Substitutions in a minibinder against a bacterial nucleotidyl transferase domain protein

The target is a bacterial polymerase nucleotidyl transferase domain-containing protein, with the sequence: MPVRSLGSSVLRWPSREEVEEALKAWLSRHPIPGLLAAGYFGSYARGEAGVGSDLDLLLLVAHSPLPPWKRPLGLSLEELPVPAEALVYTLEEWKGLPQRSPRLARVLREETRWLLPPP

The starting design is a 68-residue minibinder: SEEEIERRLSVIKAIMWPILRALIELERRASGEARERLRRITDAYREEFERFRRFLRRFRRRVRAARQ

Folding the sequences together gives this model.
């Protein structure tokens, strides 16, 4: 196959609907201990996703023994059809986020499209 | 234009992603010494992909700011 043909296949970046279906399937295949909420924010949530867009996940768990920067490393994000990053908060950290990072807290609360809404 | 450069960088990233997924899959299927060698290749490629991803994110931010 010519190189242009490979590039043409990649130029059809997954739609929001395709990513949502993939995320639902991914959550089913990879049960996350103590998961309370799951959604996404960023360009997919804003309807601005295009070629090369990341999926920005937001996950809330009851508890985690890991420091925040390690929590995404245990997730099989490479199985998703687009590159993905994850923010993983405990519910307590999520409730405290407005005091620690008020701009981020506002963005996440306004933008996030929830597949599993927070309690 | 910077917008055209951004589009081309986005295409490059979109090509790099399935290559990384393929490397990860090969590593999983391999065993012994072959797996160890593939792990080193995959780790190096993942690092470069993450550097490119961060660069593109900063570049996009600058392009958006310039339009304001």
């Amino acid at each position: 196959m010519p190189v242009r043909s490979l590039g043409s296949s990649v130029l059809r970046w997954p739609s929001r609907e395709e990513v949502e279906e993939a995320l639902k399937a991914w959550l089913s295949r990879h049960p996350i201990p103590g998961l309370l909420a799951a959604g996404y924010f960023g360009s997919y949530a804003r309807g601005e996703a295009g070629v090369g867009s990341d999926l920005d996940l937001l996950l809330l768990v009851a508890h985690s023994p890991l420091p925040p920067w390690k929590r995404p490393l245990g997730l099989s994000l490479e199985e998703l059809p687009v590159p993905a990053e994850a923010l993983v908060y405990t519910l307590e950290e999520w409730k405290g986020l407005p005091q620690r990072s008020p701009r981020l807290a506002r963005v996440l609360r306004e933008e996030t499209r929830w597949l599993l809404p927070p309690p | 234009s910077e917008e055209e450069i951004e589009r081309r960088l986005s295409v490059i990233k979109a090509i790099m992603w399935p290559i990384l997924r393929a490397l990860i899959e090969l590593e999983r299927r391999a065993s012994g010494e072959a797996r160890e060698r593939l792990r080193r290749i995959t780790d190096a490629y993942r690092e470069e992909f993450e550097r490119f991803r961060r660069f593109l994110r900063r570049f996009r931010r600058r392009v958006r700011a310039a339009r304001q």

All structures here are predictions, and calculation, not measurement, decides whether a substitution strengthens binding, weakens it or leaves it alone.

What happens when the binder's lysine 13, in the first helix, goes to histidine and arginine 53, in the second, to phenylalanine? The calculation strongly disfavors this candidate. Both original residues form salt bridges with target Asp54 and hydrogen bond to the target backbone, Lys13 at Gly52 and Arg53 at Ala84. No reliable pose emerges, perhaps because so much positive charge is withdrawn from the aspartate.

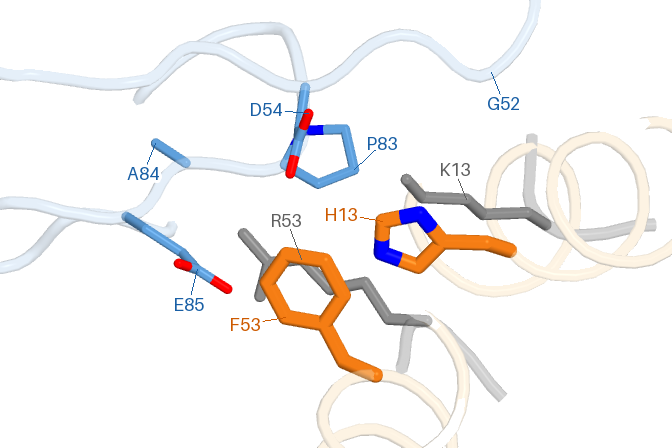
Lysine 13 to histidine and arginine 53 to phenylalanine, with old side chains gray, new ones orange, and target Gly52, Asp54, Ala84 and Glu85 blue. In every panel, a dashed line is a polar contact in that particular model; some don't hold up in repeat predictions, and the text doesn't count them.

How does the first helix take serine 10 to valine with tryptophan 17 to isoleucine? The pair is heavily disfavored. Ser10 only grazes the target, whereas Trp17 lies against target Glu78, Pro81, Val82 and Pro83 and hydrogen bonds to the Pro81 backbone. Isoleucine has neither the broad ring nor its hydrogen bond donor, the likelier reason that the binder cannot be placed with confidence.

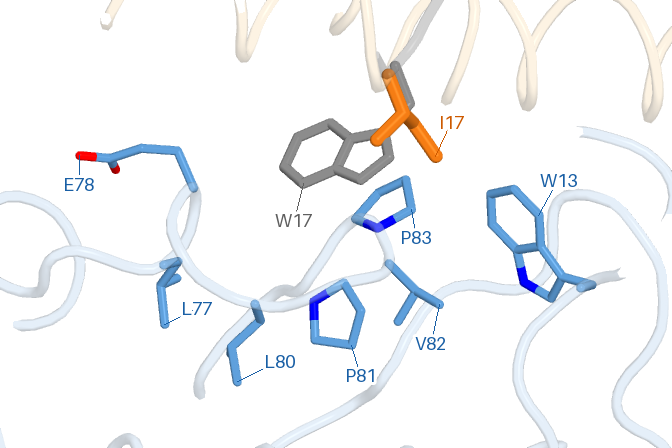
Tryptophan 17 to isoleucine, laid onto the earlier design's pose beside target Glu78, Pro81, Val82 and Pro83.

What about lysine 13 to threonine with phenylalanine 49 to isoleucine, in the second helix? This candidate falls far below the start. Lys13 reaches target Gly52 and Asp54, and Phe49 rests on target Pro83. The shorter, branched replacements may reach neither spot, though there is no trustworthy model to check.

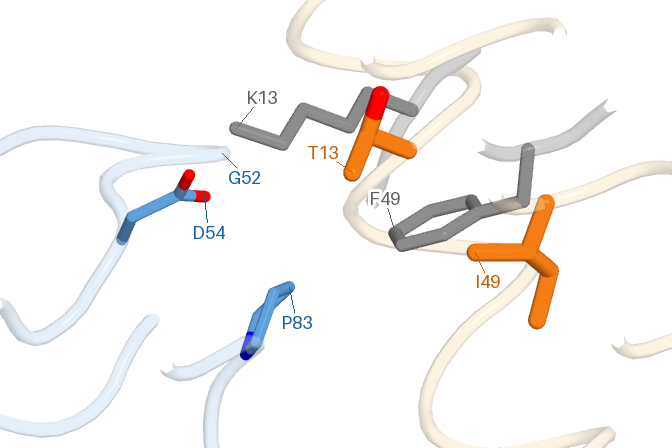
Lysine 13 to threonine and phenylalanine 49 to isoleucine, with target Gly52, Asp54 and Pro83.

How do arginine 53 to glutamate and arginine 60 to valine fare in the second helix? They are disfavored by a wide margin. Arg60 merely brushes target Val51, but Arg53 sits by target Asp54 and Glu85. A glutamate there would probably be repelled by both acids, although the new pose is too uncertain to show it.

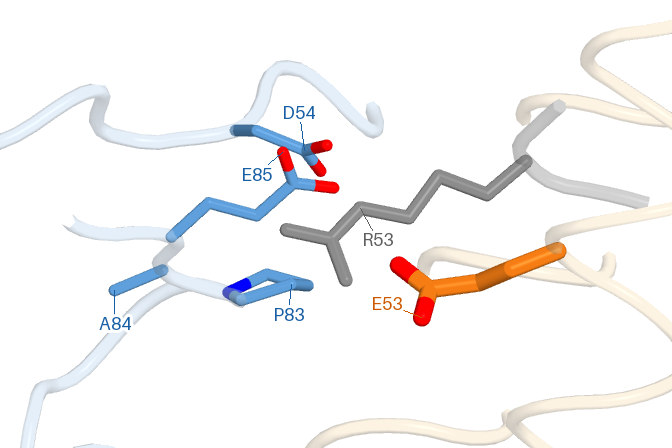
Arginine 53 to glutamate, near target Asp54, Ala84 and Glu85.

What follows from serine 10 to threonine and alanine 14 to glutamate, both in the first helix? The calculation strongly disfavors them, so the start remains the parent. Ser10 is peripheral, while Ala14 tucks its methyl group against target Trp13. A longer, charged side chain plausibly fits badly against that ring, and no convincing complex is predicted.

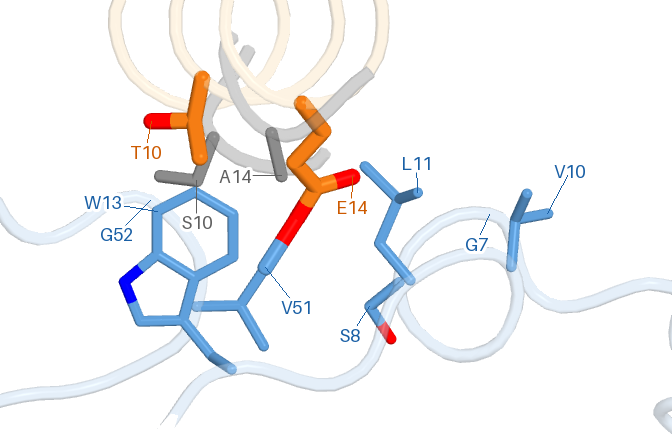
Alanine 14 to glutamate and serine 10 to threonine, with target Leu11, Trp13, Val51 and Gly52.

Where do lysine 13 to tyrosine and arginine 21 to glutamine leave the design? This candidate is favored and becomes the parent. Tyr13 trades the salt bridge to target Asp54 for a hydrogen bond and lays its ring against target Gly52, Asp54 and Pro83. Further along the first helix, Gln21 keeps arginine's hydrogen bond to the backbone of target Glu78 and exchanges the one at Glu79 for Leu80. Binder Arg60 also gains a hydrogen bond to the backbone of target Gly52. The ring's wider packing may explain the gain, but neither substitution is tested alone.

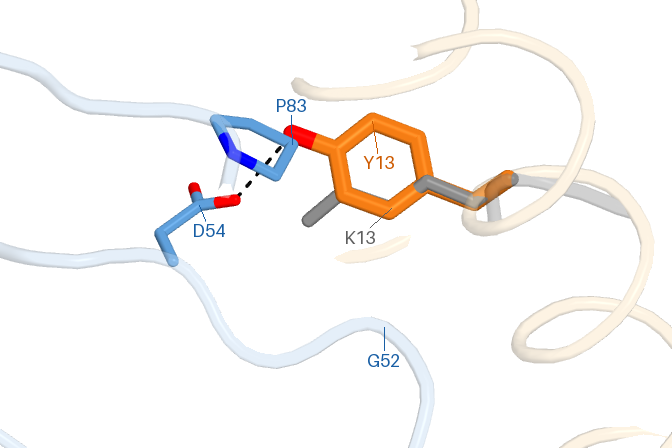
Lysine 13 to tyrosine, with target Gly52, Asp54 and Pro83.

On this parent, what do serine 10 to leucine and isoleucine 24 to histidine do in the first helix? They are disfavored. Leu10 skims target Val51 and Gly52 as serine does, and His24 takes over isoleucine's contact with target Glu78. Binder Arg60 loses its hydrogen bond while Trp17 and Leu20 gain packing, so the contacts give no clear explanation.

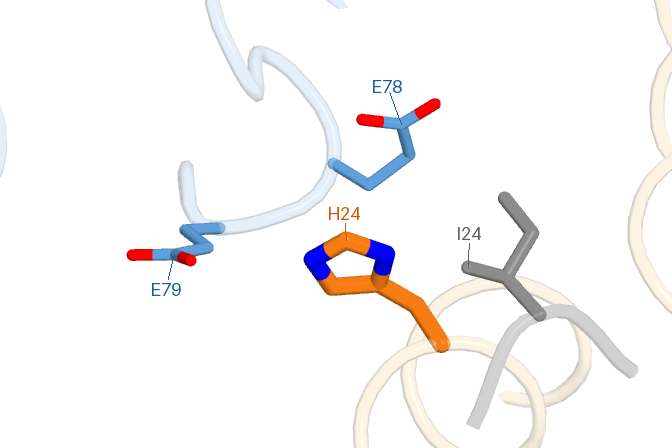
Isoleucine 24 to histidine, beside target Glu78 and Glu79.

What if tryptophan 17 goes to leucine and arginine 53 to asparagine? Predicted binding drops sharply. Leucine is unlikely to span target Glu78, Val82 and Pro83 as tryptophan does, and neutral asparagine cannot replace the salt bridges to target Asp54 and Glu85. Either loss could account for the lack of a dependable pose.

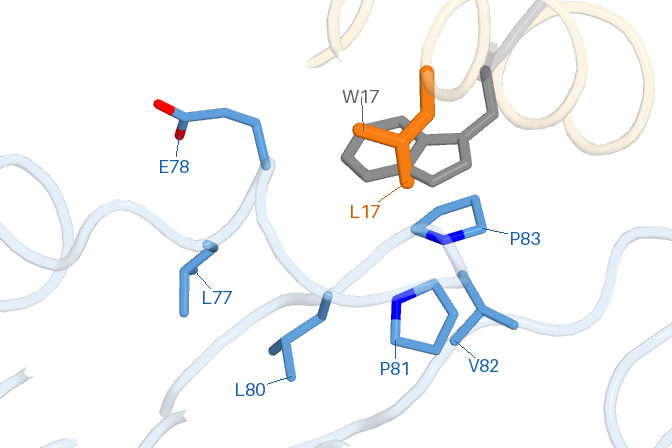
Tryptophan 17 to leucine, with target Glu78, Leu80, Val82 and Pro83.

How does the calculation judge isoleucine 24 to arginine with its neighbor, glutamate 25 to leucine? It favors them, and both are carried forward. Arg24 leans on target Glu78 as isoleucine does, and position 25 has no lasting contact before or after. Binder Trp17 shifts its packing from target Glu78 to Trp13, and hydrogen bonds to target Leu80 disappear. A more positive helix may suit this acidic surface, but the contacts do not settle the cause.

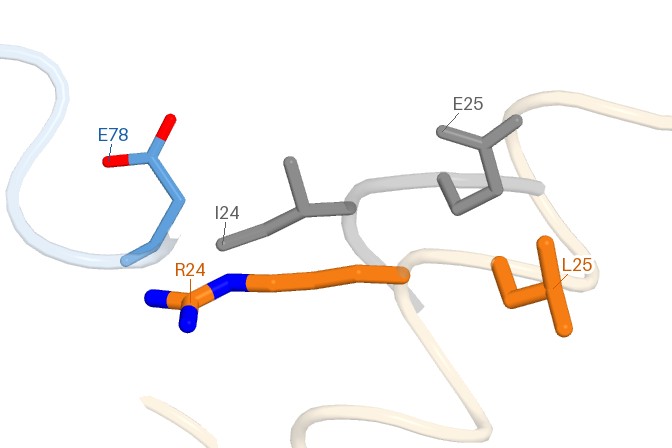
Isoleucine 24 to arginine and glutamate 25 to leucine, with target Glu78.

What comes of isoleucine 15 to glutamine, in the first helix, with arginine 60 to histidine? The candidate is disfavored. Gln15 still meets target Leu11, though a polar amide is probably a poorer partner for leucine than isoleucine is. The shorter His60 also gives up arginine's hydrogen bond to the backbone of target Gly52.

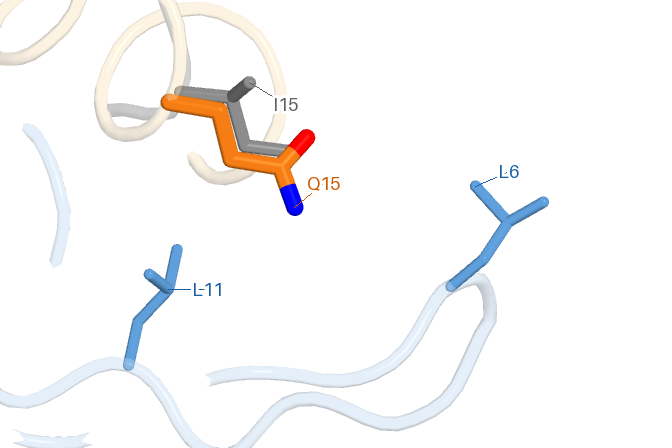
Isoleucine 15 to glutamine, near target Leu6 and Leu11.

And proline 18 to isoleucine with arginine 57 to lysine? These are favored, giving a new parent. Ile18 lightly touches target Leu11, where proline has no steady contact, and removing a proline may regularize the first helix. In the second helix, Lys57 keeps the salt bridge to target Glu85 but drops those to Asp54 and Asp56. Meanwhile target Glu78 regains binder Trp17 and acquires a salt bridge and a backbone hydrogen bond with binder Arg24. Better seating of the first helix is a possible reason, though the credit belongs to the pair.

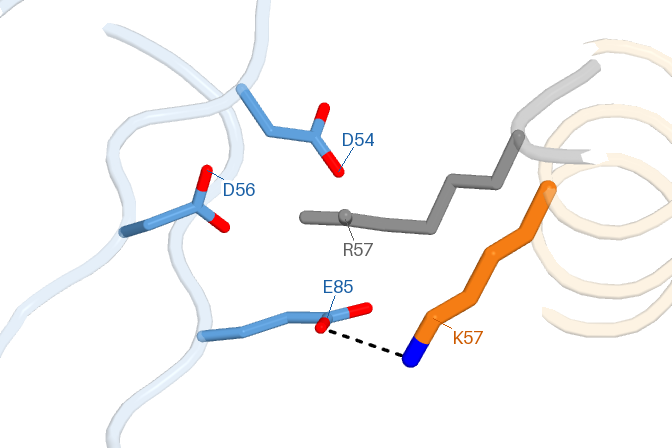
Arginine 57 to lysine, with target Asp54, Asp56 and Glu85.

How does the second helix respond to glutamate 48 to proline and arginine 53 to glutamine? The calculation disfavors the combination. Gln53 hardly reaches the target and lacks arginine's hydrogen bond to the backbone of target Ala84. Position 48 stays out of the interface, but proline could distort the helix. Binder Trp17 and Arg24 lose hydrogen bonds too, suggesting a wider disturbance.

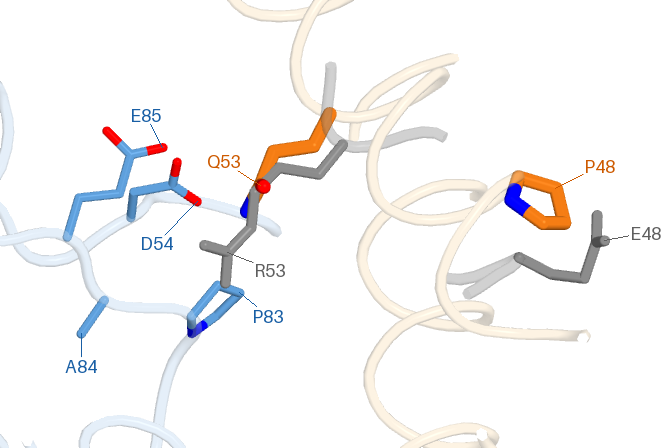
Arginine 53 to glutamine and glutamate 48 to proline, with target Asp54, Pro83, Ala84 and Glu85.

What is the effect of valine 11 to isoleucine, in the first helix, with arginine 60 to tyrosine? The parent is favored over this candidate. Although larger, Ile11 only brushes target Leu11, against which valine sits snugly. Tyr60 loses the bond to target Gly52, and binder Gln21 lets go of target Glu78, so several small losses may add up.

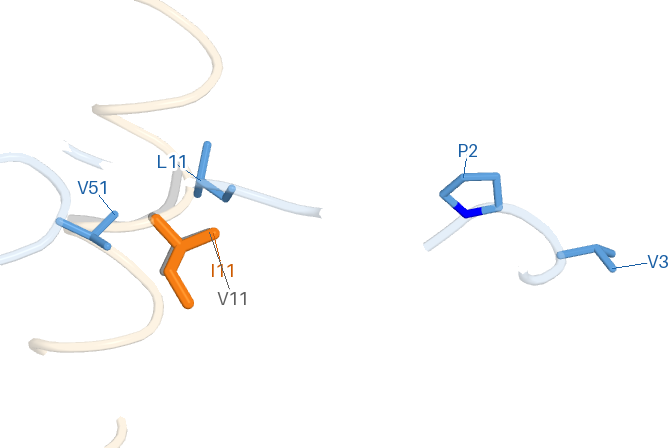
Valine 11 to isoleucine, near target Leu11 and Val51.

What about valine 11 to methionine with phenylalanine 49 to leucine? This pair is strongly disfavored. Met11 preserves the contact with target Leu11, but Leu49 no longer holds target Pro83, and binder Tyr13 and Trp17 each shed part of their grip. Aromatic rings stack well on proline, so losing phenylalanine is the likelier cause, consistent with the earlier candidate carrying Ile49.

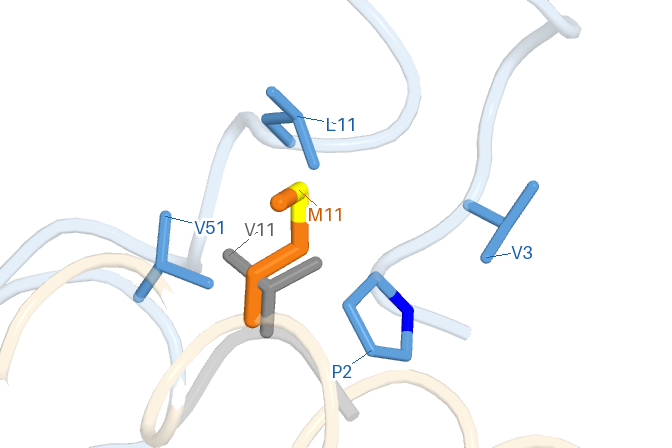
Valine 11 to methionine, with target Pro2, Val3, Leu11 and Val51.

What happens with arginine 24 to lysine and lysine 57 back to arginine? The calculation has no real preference, and the parent stays. Lys24 retains the salt bridge and backbone hydrogen bond to target Glu78, though not the bridge to Glu79, and Arg57 still pairs with target Glu85. Either basic residue seems to serve at these positions.

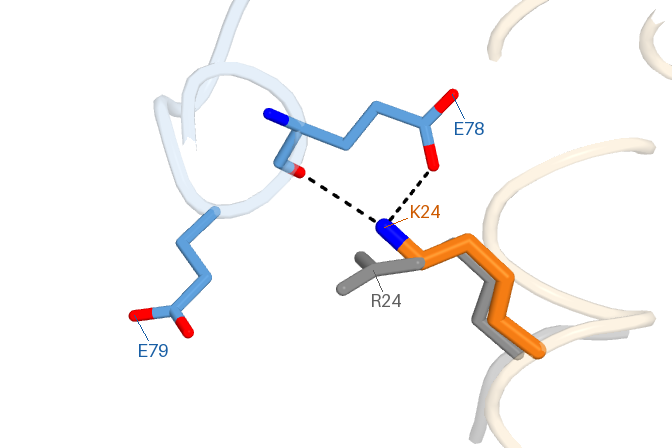
Arginine 24 to lysine, beside target Glu78 and Glu79.

How do arginine 24 to valine and arginine 64 to alanine, late in the second helix, compare with the parent? They come out about level and are not kept. Val24 scarcely touches target Glu78, forfeiting arginine's salt bridges, while Ala64 removes a positive charge close to the target's Arg46. Relief of that repulsion may offset the loss, or neither interaction may matter much.

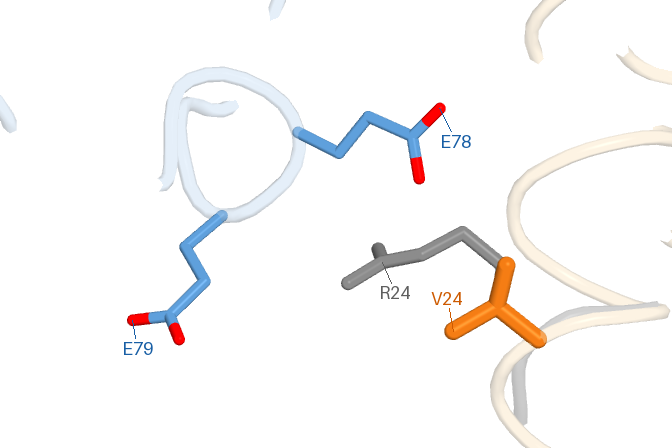
Arginine 24 to valine, with target Glu78 and Glu79.

What of tryptophan 17 to tyrosine with arginine 46 to tyrosine in the binder's second helix? The candidate is disfavored. Tyr17 still covers target Trp13, Pro81, Val82 and Pro83 and finds backbone hydrogen bonds at Leu80 and Val82, so it seems a closer stand-in than leucine or isoleucine. Target Glu78, however, loses its packing with position 17 and its salt bridges to binder Arg46 and Arg24, and Tyr46 offers no lasting contact in return. That retreat from Glu78 may be the cost.

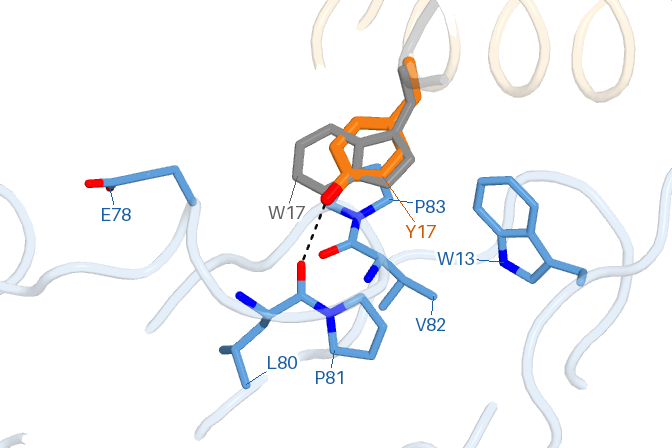
Tryptophan 17 to tyrosine, with target Trp13, Glu78 and Leu80 through Pro83.

What results from arginine 7 to methionine and serine 10 to glycine, early in the first helix? The calculation disfavors them. Position 7 has no steady contact either way, and Gly10, like serine, grazes target Val51 and Gly52. Yet binder Trp17 loses hold of target Glu78 and Pro81. Glycine may loosen the helix, but the local contacts do not explain the result.

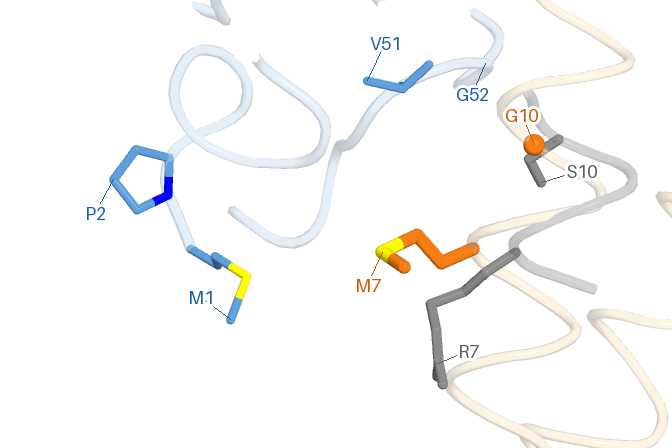
Serine 10 to glycine and arginine 7 to methionine, with target Met1, Pro2, Val51 and Gly52.

The best design overall carries Tyr13, Ile18, Gln21, Arg24, Leu25 and Lys57. It is strongly favored over the start, and its interface is predicted with confidence.

Its sequence is: SEEEIERRLSVIYAIMWIILQALRLLERRASGEARERLRRITDAYREEFERFRRFLKRFRRRVRAARQ

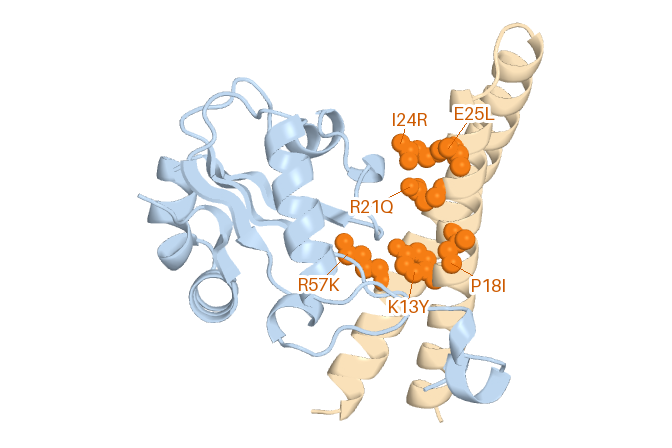
The whole final complex, with the target pale blue, the binder pale orange and side chains that differ from the start as orange spheres.

The predictions favor a binder that gathers aromatic rings around target Pro83: tryptophan at 17 across the Pro81 to Pro83 loop, phenylalanine at 49, and tyrosine at 13, which also hydrogen bonds to target Asp54. Beside these, they favor a small Ala14 against target Trp13 and nonpolar Val11 and Ile15 against target Leu11. Around this core, long polar or basic side chains suit the target's acids and exposed backbone: binder Gln21 and Arg46 at target Glu78, Arg53 at target Ala84, lysine or arginine 57 at target Glu85, and Arg60 at target Gly52. Position 24 is more permissive, accepting lysine or even valine in the combinations tried.

Because every substitution comes with a partner, these preferences for single positions are inferences. With that caution, the predictions argue against aliphatic replacements at binder positions 17 and 49, an acid at 14, giving up the arginines at 53 and 60, and putting proline or glycine into the helices.